Student: The target is hydroxymyristoyl-ACP dehydratase from Desulfosarcina: MWYEMKIRTMPDSTDRVAEATIAPDSPWFDGHFPNQPVLPGIAQLEMVFDLIRRYASRPLRIAEVSRVRFKRMIVPEDRVTIVATPRPANANVYTFRLEKADGLVTTGTMTVETTTEETDN

The starting nanobody is: QVKLEESGGGLVQAGGSLRLSCAASGRTSSIDSMGWFRQTPGKERELVAAIELEFGPPHYADSVKGRFTISRDNAKSTVYLQMNSLKPEDTAVYYCAALRLRVKKYYWGPGTQVTVSS

In silico complex, binder last:
């Protein structure tokens, strides 16, 4: 299991919010790094994308990631809150952040788009 | 399929500085992280510093924090290790390493000797 995500319902907000825990035996920590297990930056972005696409009615892909800032590390057994907020003027653009109990972990912007591939048969 | 080549090692007096470079060639687009390990005879390799090539902060062993700085130049597929305030216990063979995270595979350079004299 790479990680587990639990969606938090936010009925009065456009924010999409989830909590994630990454077990010590997650493949994300294997070799990254010996005696210093830390969650890779790319894994954090995959979690953000998983949150965004959870409610999509069509397949999505990441079009762009920008303005990413890493402030804290995520280590095994951390409980991480992921927040993705659609921009009012363009619902394909999300600002995002990851947080844990002792503060902000990562912020950035993720732009998604529907895949152009049609389902053929 | 990835080849690593270190440079910049040598002999330096305690308190001095060295800058190591590691250039990656071959199928470099699959590399997630690069870094430096070191080894003295009779001991296992230990992580010194590592950096994620696309997204993520640098990582350091406690013994080198504040003295060593890792940096990257993605256009050249190269990482650098600036080693300041060198101590005799920093003497070791320094190995560049590249990690493909999804397949859990490390690639290793041949190593470069760093010797810090008292």
């Amino acid at each position: 299991m790479w990680y587990e995500m639990k969606i938090r319902t936010m009925p009065d907000s456009t924010d999409r919010v989830a909590e994630a825990t990454i077990a010590p035996d997650s493949p994300w920590f294997d070799g990254h790094f010996p005696n210093q297990p830390v969650l890779p930056g790319i894994a954090q972005l995959e979690m953000v994308f998983d949150l965004i696409r959870r409610y999509a009615s069509r397949p999505l892909r990441i079009a762009e990631v920008s303005r990413v800032r890493f402030k804290r590390m995520i280590v095994p057994e951390d409980r991480v809150t992921i927040v993705a907020t659609p921009r009012p003027a363009n619902a394909n653009v999300y600002t995002f952040r990851l947080e844990k109990a002792d503060g902000l972990v990562t912020t950035g912007t993720m732009t998604v788009e529907t895949t152009t591939e049609e389902t053929d048969n | 399929q990835v080849k690593l080549e270190e440079s910049g090692g040598g002999l330096v007096q305690a308190g001095g500085s060295l800058r190591l470079s590691c250039a990656a060639s071959g199928r470099t687009s699959s590399i997630d992280s690069m870094g430096w390990f070191r080894q003295t005879p009779g001991k296992e390799r230990e992580l010194v510093a590592a950096i994620e090539l696309e997204f993520g902060p640098p990582h350091y062993a406690d013994s080198v924090k504040g003295r060593f700085t890792i940096s990257r130049d993605n256009a050249k597929s190269t990482v650098y290790l600036q080693m300041n305030s060198l101590k005799p216990e920093d003497t070791a063979v320094y190995y560049c390493a590249a990690l493909r995270l999804r397949v859990k595979k490390y690639y290793w350079g041949p190593g470069t000797q760093v010797t810090v004299s008292s």

All structures and binding outcomes here are computed, not measured.

Numbering each chain sequentially, could arginine in place of the binder's Pro57 and aspartate in place of Leu99 weaken the interaction?

Tutor: Yes, it is predicted to weaken. Pro57, in CDR2, rests on target Phe70, and Leu99, in CDR3, on target His32. Both become charged, but the candidate cannot be placed reliably, so neither change can be singled out.

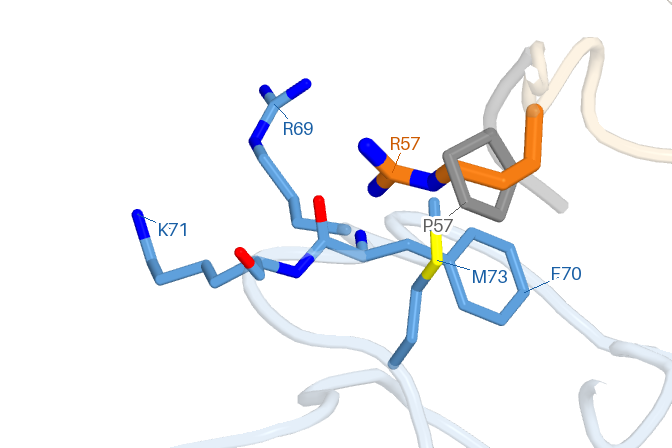
Arginine in place of Pro57, overlaid on the baseline pose near target Phe70, with the old side chain gray, the new orange and target residues blue. In every panel, a dashed line is a polar contact in that particular model; some don't hold up in repeat predictions, and the text doesn't count them.

Student: What happens with tyrosine in place of both Phe55 and Arg102, threonine in place of Pro57 and valine in place of Tyr106?

Tutor: Predicted binding gets weaker, with no dependable pose. Phe55, in CDR2, sits against target Leu45, Val65, Val68 and Phe70, a greasy patch that may not welcome a hydroxyl.

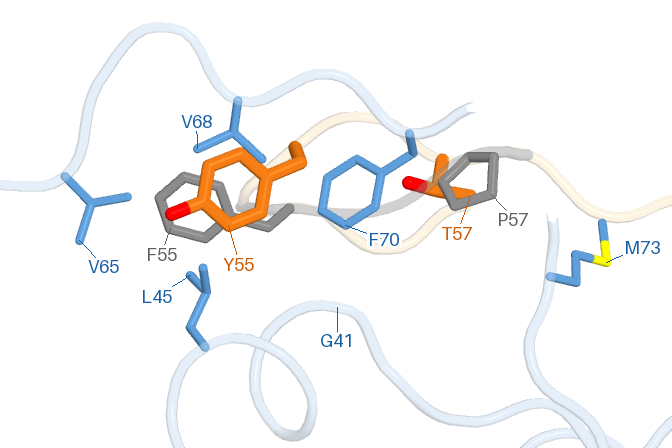
Tyrosine in place of Phe55 and threonine in place of Pro57, overlaid near target Leu45 and Phe70.

Student: For leucine in place of Phe55, isoleucine in place of Gly56, valine in place of Leu101 and tyrosine in place of Lys104, which way does binding go?

Tutor: Downward, by prediction. The new contacts are uncertain, but valine may not reach target Trp28, His32 and Pro40 as Leu101 does, and tyrosine cannot reproduce Lys104's salt bridge to target Asp30.

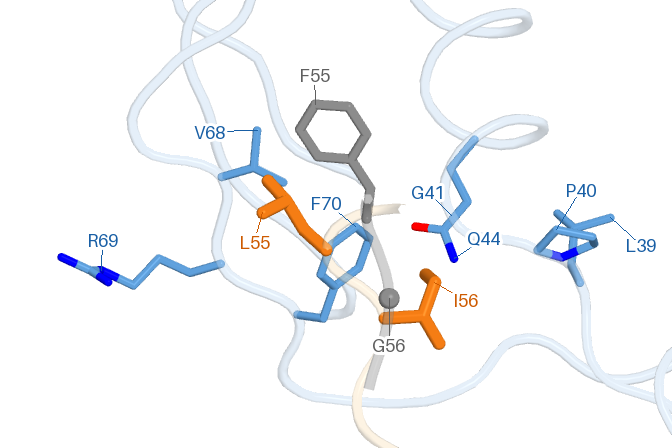
Leucine in place of Phe55 and isoleucine in place of Gly56, overlaid near target Val68 and Phe70.

Student: If the baseline acquires tryptophan in place of Ala50 and glutamate in place of Phe55, where would binding move?

Tutor: It is expected to fall, and no clear binding mode emerges. Tryptophan may crowd target Phe33, which little Ala50 touches, while glutamate would bring charge into the hydrophobic patch.

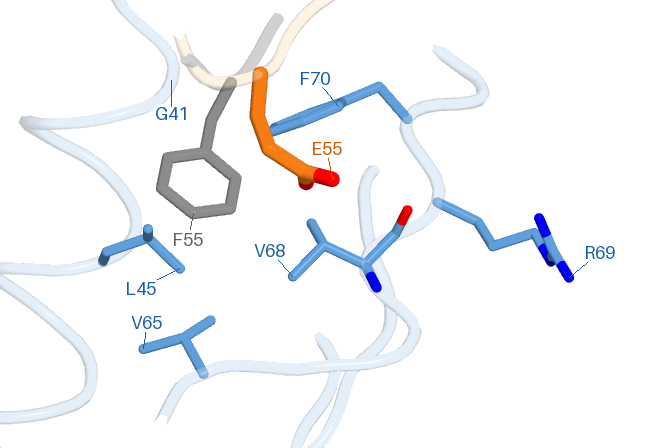
Glutamate in place of Phe55, overlaid near target Leu45, Val68 and Phe70.

Student: Could glycine in place of Ser33, isoleucine in place of Glu52, phenylalanine in place of Pro58 and arginine in place of Lys104 weaken binding?

Tutor: Yes, the prediction is weaker, with the pose unresolved. One possible cost is Glu52's hydrogen bond to the backbone of target Gly41, which isoleucine's side chain cannot make.

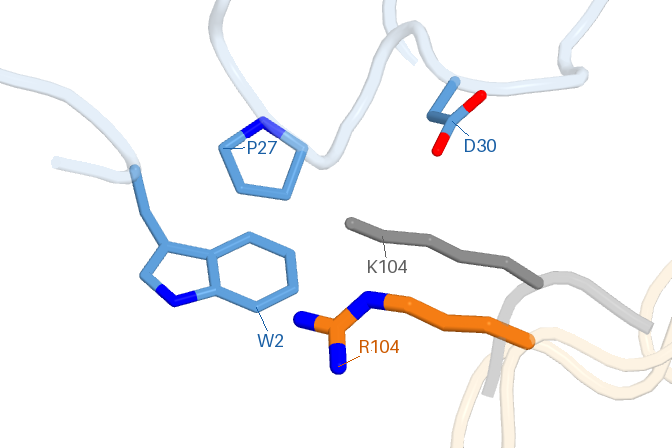
Arginine in place of Lys104, overlaid near target Pro27 and Asp30.

Student: What if we go with arginine in place of Ala50, proline in place of Phe55, lysine in place of Pro58 and asparagine in place of Arg102?

Tutor: Computed binding weakens, so the starting design remains the baseline. Without a trustworthy pose, I can only infer that arginine crowds target Phe33 or that proline covers the hydrophobic patch poorly.

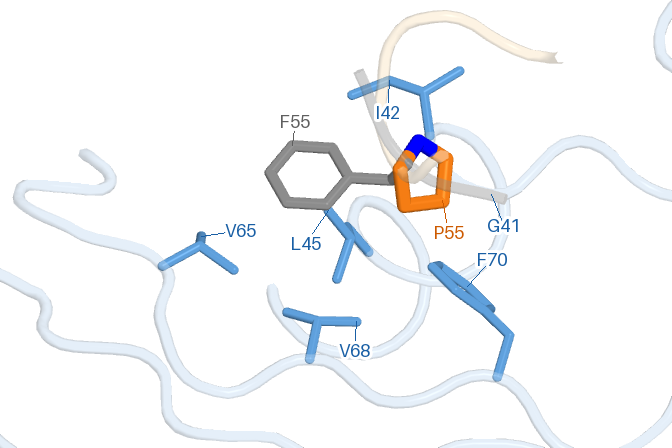
Proline in place of Phe55, overlaid near target Leu45, Val68 and Phe70.

Student: For threonine in place of Ser33, arginine in place of Pro57, leucine in place of Val103 and glutamine in place of Lys105, what is the direction?

Tutor: Sharply upward in predicted binding, and this becomes the baseline. In CDR1, Thr33 has an extra methyl and settles against target His32 and Phe33, which serine only grazes. Arg57 keeps the contact with target Phe70 and adds a hydrogen bond to the backbone of target Leu39. Phe55 trades target Val65 for Ile42, while Leu103 and Gln105 make no lasting contact. Thr33 and Arg57 are plausible contributors, but neither is isolated, and Arg57 also appears in the unsuccessful first candidate.

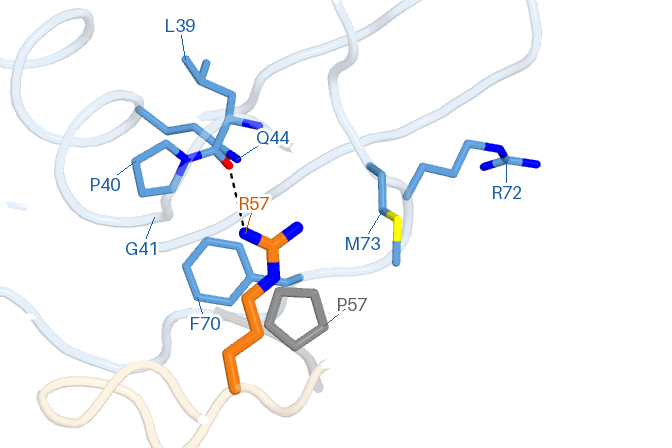
Arginine in place of Pro57, beside target Leu39 and Phe70.

Student: Suppose this baseline acquires methionine in place of His59 and arginine in place of Tyr106. Where would binding move?

Tutor: Far downward, the prediction says. His59 lies against target Phe33 and Val38, while Tyr106 touches target Gly31 and hydrogen-bonds to the backbone of target Asp30. Losing both rings may undo these contacts, though the candidate's placement is uncertain.

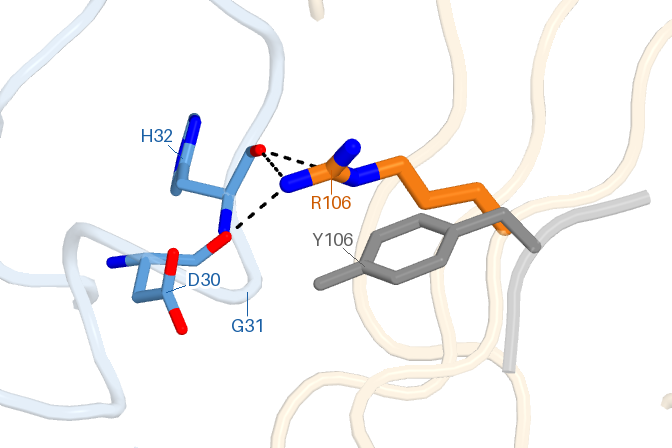
Arginine in place of Tyr106, near target Asp30 and Gly31.

Student: Could arginine in place of Thr33 and phenylalanine in place of Tyr106 weaken the interaction?

Tutor: Yes, a large loss is predicted, with no reliable pose. Arginine may be too long to fit against target His32 and Phe33, and phenylalanine lacks the hydroxyl that probably bonds to target Asp30.

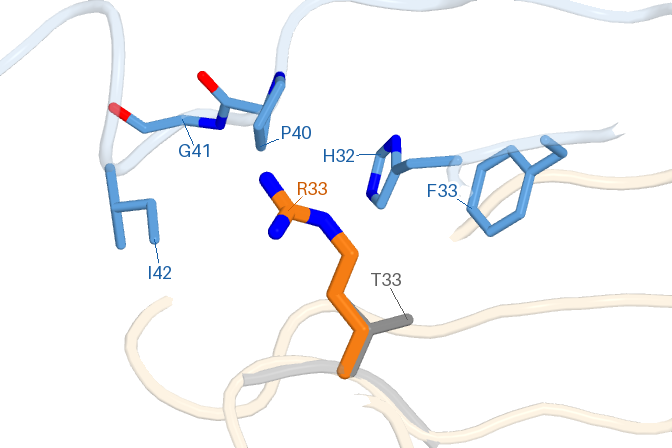
Arginine in place of Thr33, overlaid near target His32 and Phe33.

Student: What happens with valine in place of Phe55, glutamine in place of Arg57, methionine in place of Leu99 and arginine in place of Lys104?

Tutor: Modelled binding gets weaker. Val55 keeps target Phe70 but loses Gly41, Ile42 and Leu45, and Gln57 bonds to the target backbone at Gly41 instead of Leu39. Met99 gains target Phe33 and Arg104 forms a salt bridge with target Asp30, apparently without compensating.

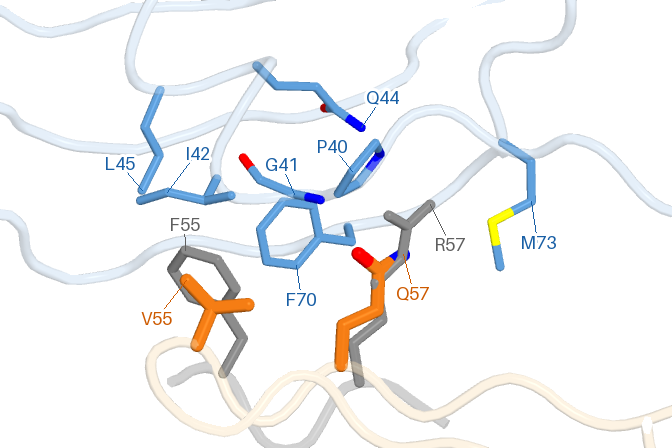
Glutamine in place of Arg57 and valine in place of Phe55, near target Gly41 and Phe70.

Student: For aspartate in place of both Gly56 and Leu99, which way does binding go?

Tutor: Upward in the prediction, and both changes carry forward. The contacts don't readily explain it: Asp56 has no steady partner, and Asp99, like the leucine in the baseline, only brushes target Gly31 and His32. Elsewhere, Lys104 gains target Trp2.

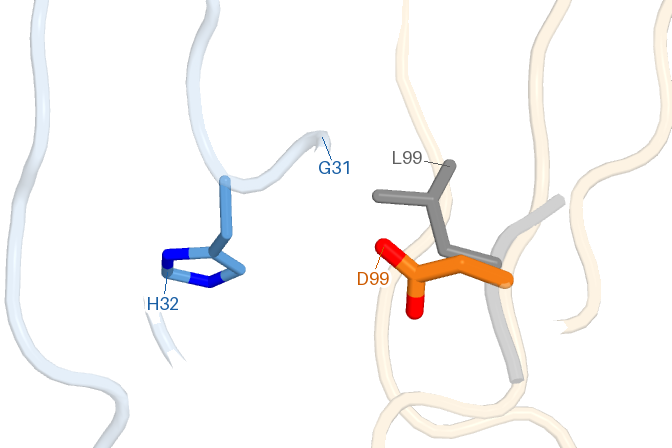
Aspartate in place of Leu99, near target Gly31 and His32.

Student: If the baseline takes valine in place of both Phe55 and Arg102, leucine in place of Arg57 and histidine in place of Tyr106, where would binding move?

Tutor: A steep drop is expected. Val55 again holds only target Phe70, Leu57 loses the bond to target Leu39, and Val102 gives up the baseline's contact with target Trp28 and salt bridge to target Glu46. His106 still hydrogen-bonds to target Asp30, but Leu101 slips off target Trp28.

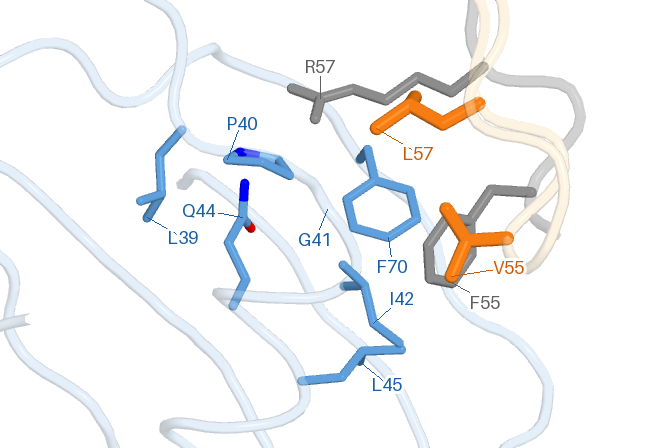
Valine in place of Phe55 and leucine in place of Arg57, near target Leu39, Leu45 and Phe70.

Student: Could methionine in place of Glu54 and lysine in place of Arg102 weaken binding?

Tutor: Unlikely; it is predicted to strengthen, and both changes join the baseline. Met54 lies against target Ile42, which glutamate hardly reaches, a sensible pairing of nonpolar side chains. Lys102 keeps target Trp28 and the salt bridge to Glu46, and adds packing against target Trp2 and Glu46. Either change could be responsible.

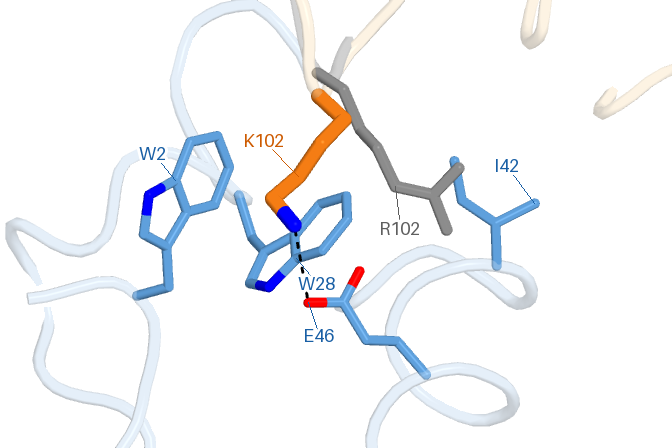
Lysine in place of Arg102, among target Trp2, Trp28 and Glu46.

Student: What happens with glycine in place of Asp32 and tryptophan in place of Phe55?

Tutor: Predicted binding gets much weaker. Trp55 touches the same target residues as phenylalanine, but binder positions 32 and 101 both lose target Ile42, and Tyr60 loses its backbone hydrogen bond to target Gln36. The larger ring or a looser CDR1 may shift the fit.

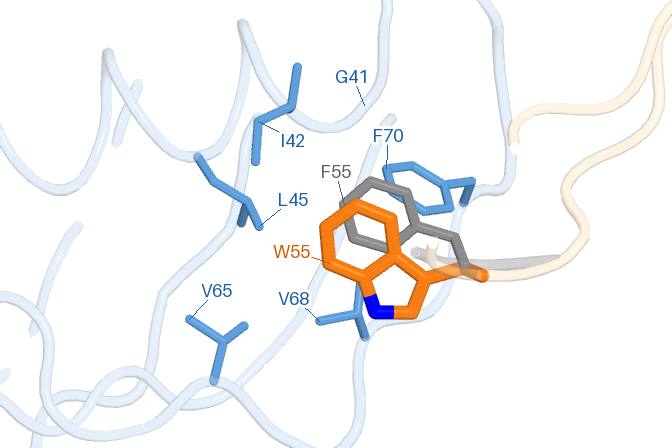
Tryptophan in place of Phe55, near target Ile42, Leu45 and Phe70.

Student: For valine in place of Ala50, isoleucine in place of Phe55, tryptophan in place of Lys104 and lysine in place of Tyr106, what is the direction?

Tutor: Strongly downward, as computed. All four positions touch the target, including Lys104 at target Trp2 and Pro27. Removing the rings of Phe55 and Tyr106 may hurt, but there is no convincing pose to confirm it.

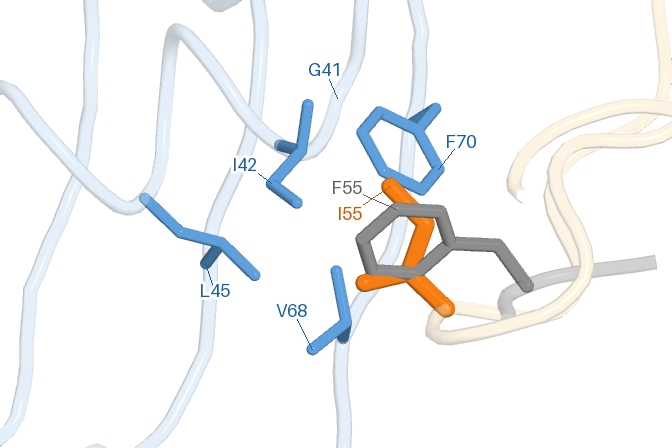
Isoleucine in place of Phe55, near target Leu45, Val68 and Phe70.

Student: If the baseline acquires serine in place of Thr33, lysine in place of Arg57, arginine in place of Lys102 and valine in place of Leu103, where would binding move?

Tutor: Far downward in the prediction, although each change is conservative. Ser33 only skims target His32, Lys57 loses the bond to target Leu39, and Arg102 keeps its salt bridge but loses target Trp2. Position 103 still has no steady contact. Charge is preserved, so shape and hydrogen-bond geometry probably matter.

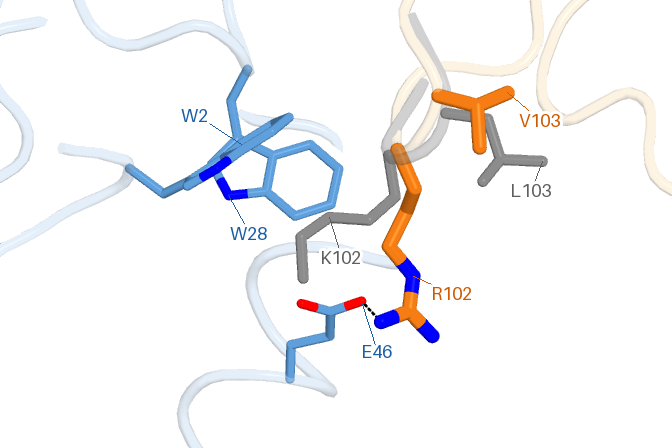
Arginine in place of Lys102 and valine in place of Leu103, with target Trp2, Trp28 and Glu46.

Student: Which design is best overall?

Tutor: The one carrying Thr33, Met54, Asp56, Arg57, Asp99, Lys102, Leu103 and Gln105. Its interface is confidently modelled, and it is predicted to bind far better than the start: QVKLEESGGGLVQAGGSLRLSCAASGRTSSIDTMGWFRQTPGKERELVAAIELMFDRPHYADSVKGRFTISRDNAKSTVYLQMNSLKPEDTAVYYCAADRLKLKQYYWGPGTQVTVSS

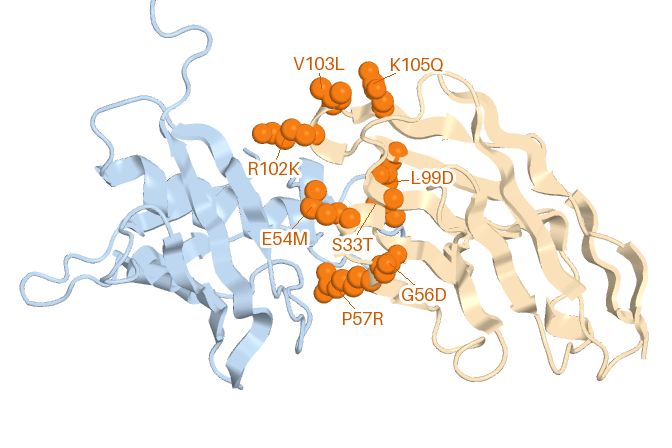
The final complex, with the target pale blue, the binder pale orange and side chains that differ from the start as orange spheres.

Student: What does this target want from a binder?

Tutor: The predictions favor a hydrophobic center: Phe55 against target Ile42, Leu45, Val68 and Phe70, Met54 on target Ile42, and Leu101 across target Trp28, His32 and Pro40. Around target Phe33 they favor compact Thr33 and Ala50, together with the ring of His59.

They also favor side chains that hydrogen-bond to the target's backbone, with Glu52 reaching Gly41, Arg57 reaching Leu39 and Tyr106 reaching Asp30, plus a positive Lys102 beside target Glu46.

They argue against bulk at binder positions 33 and 50, and against replacing Phe55 or Tyr106. Every candidate that does so fares worse, though always with other changes alongside, so these cautions remain inferences.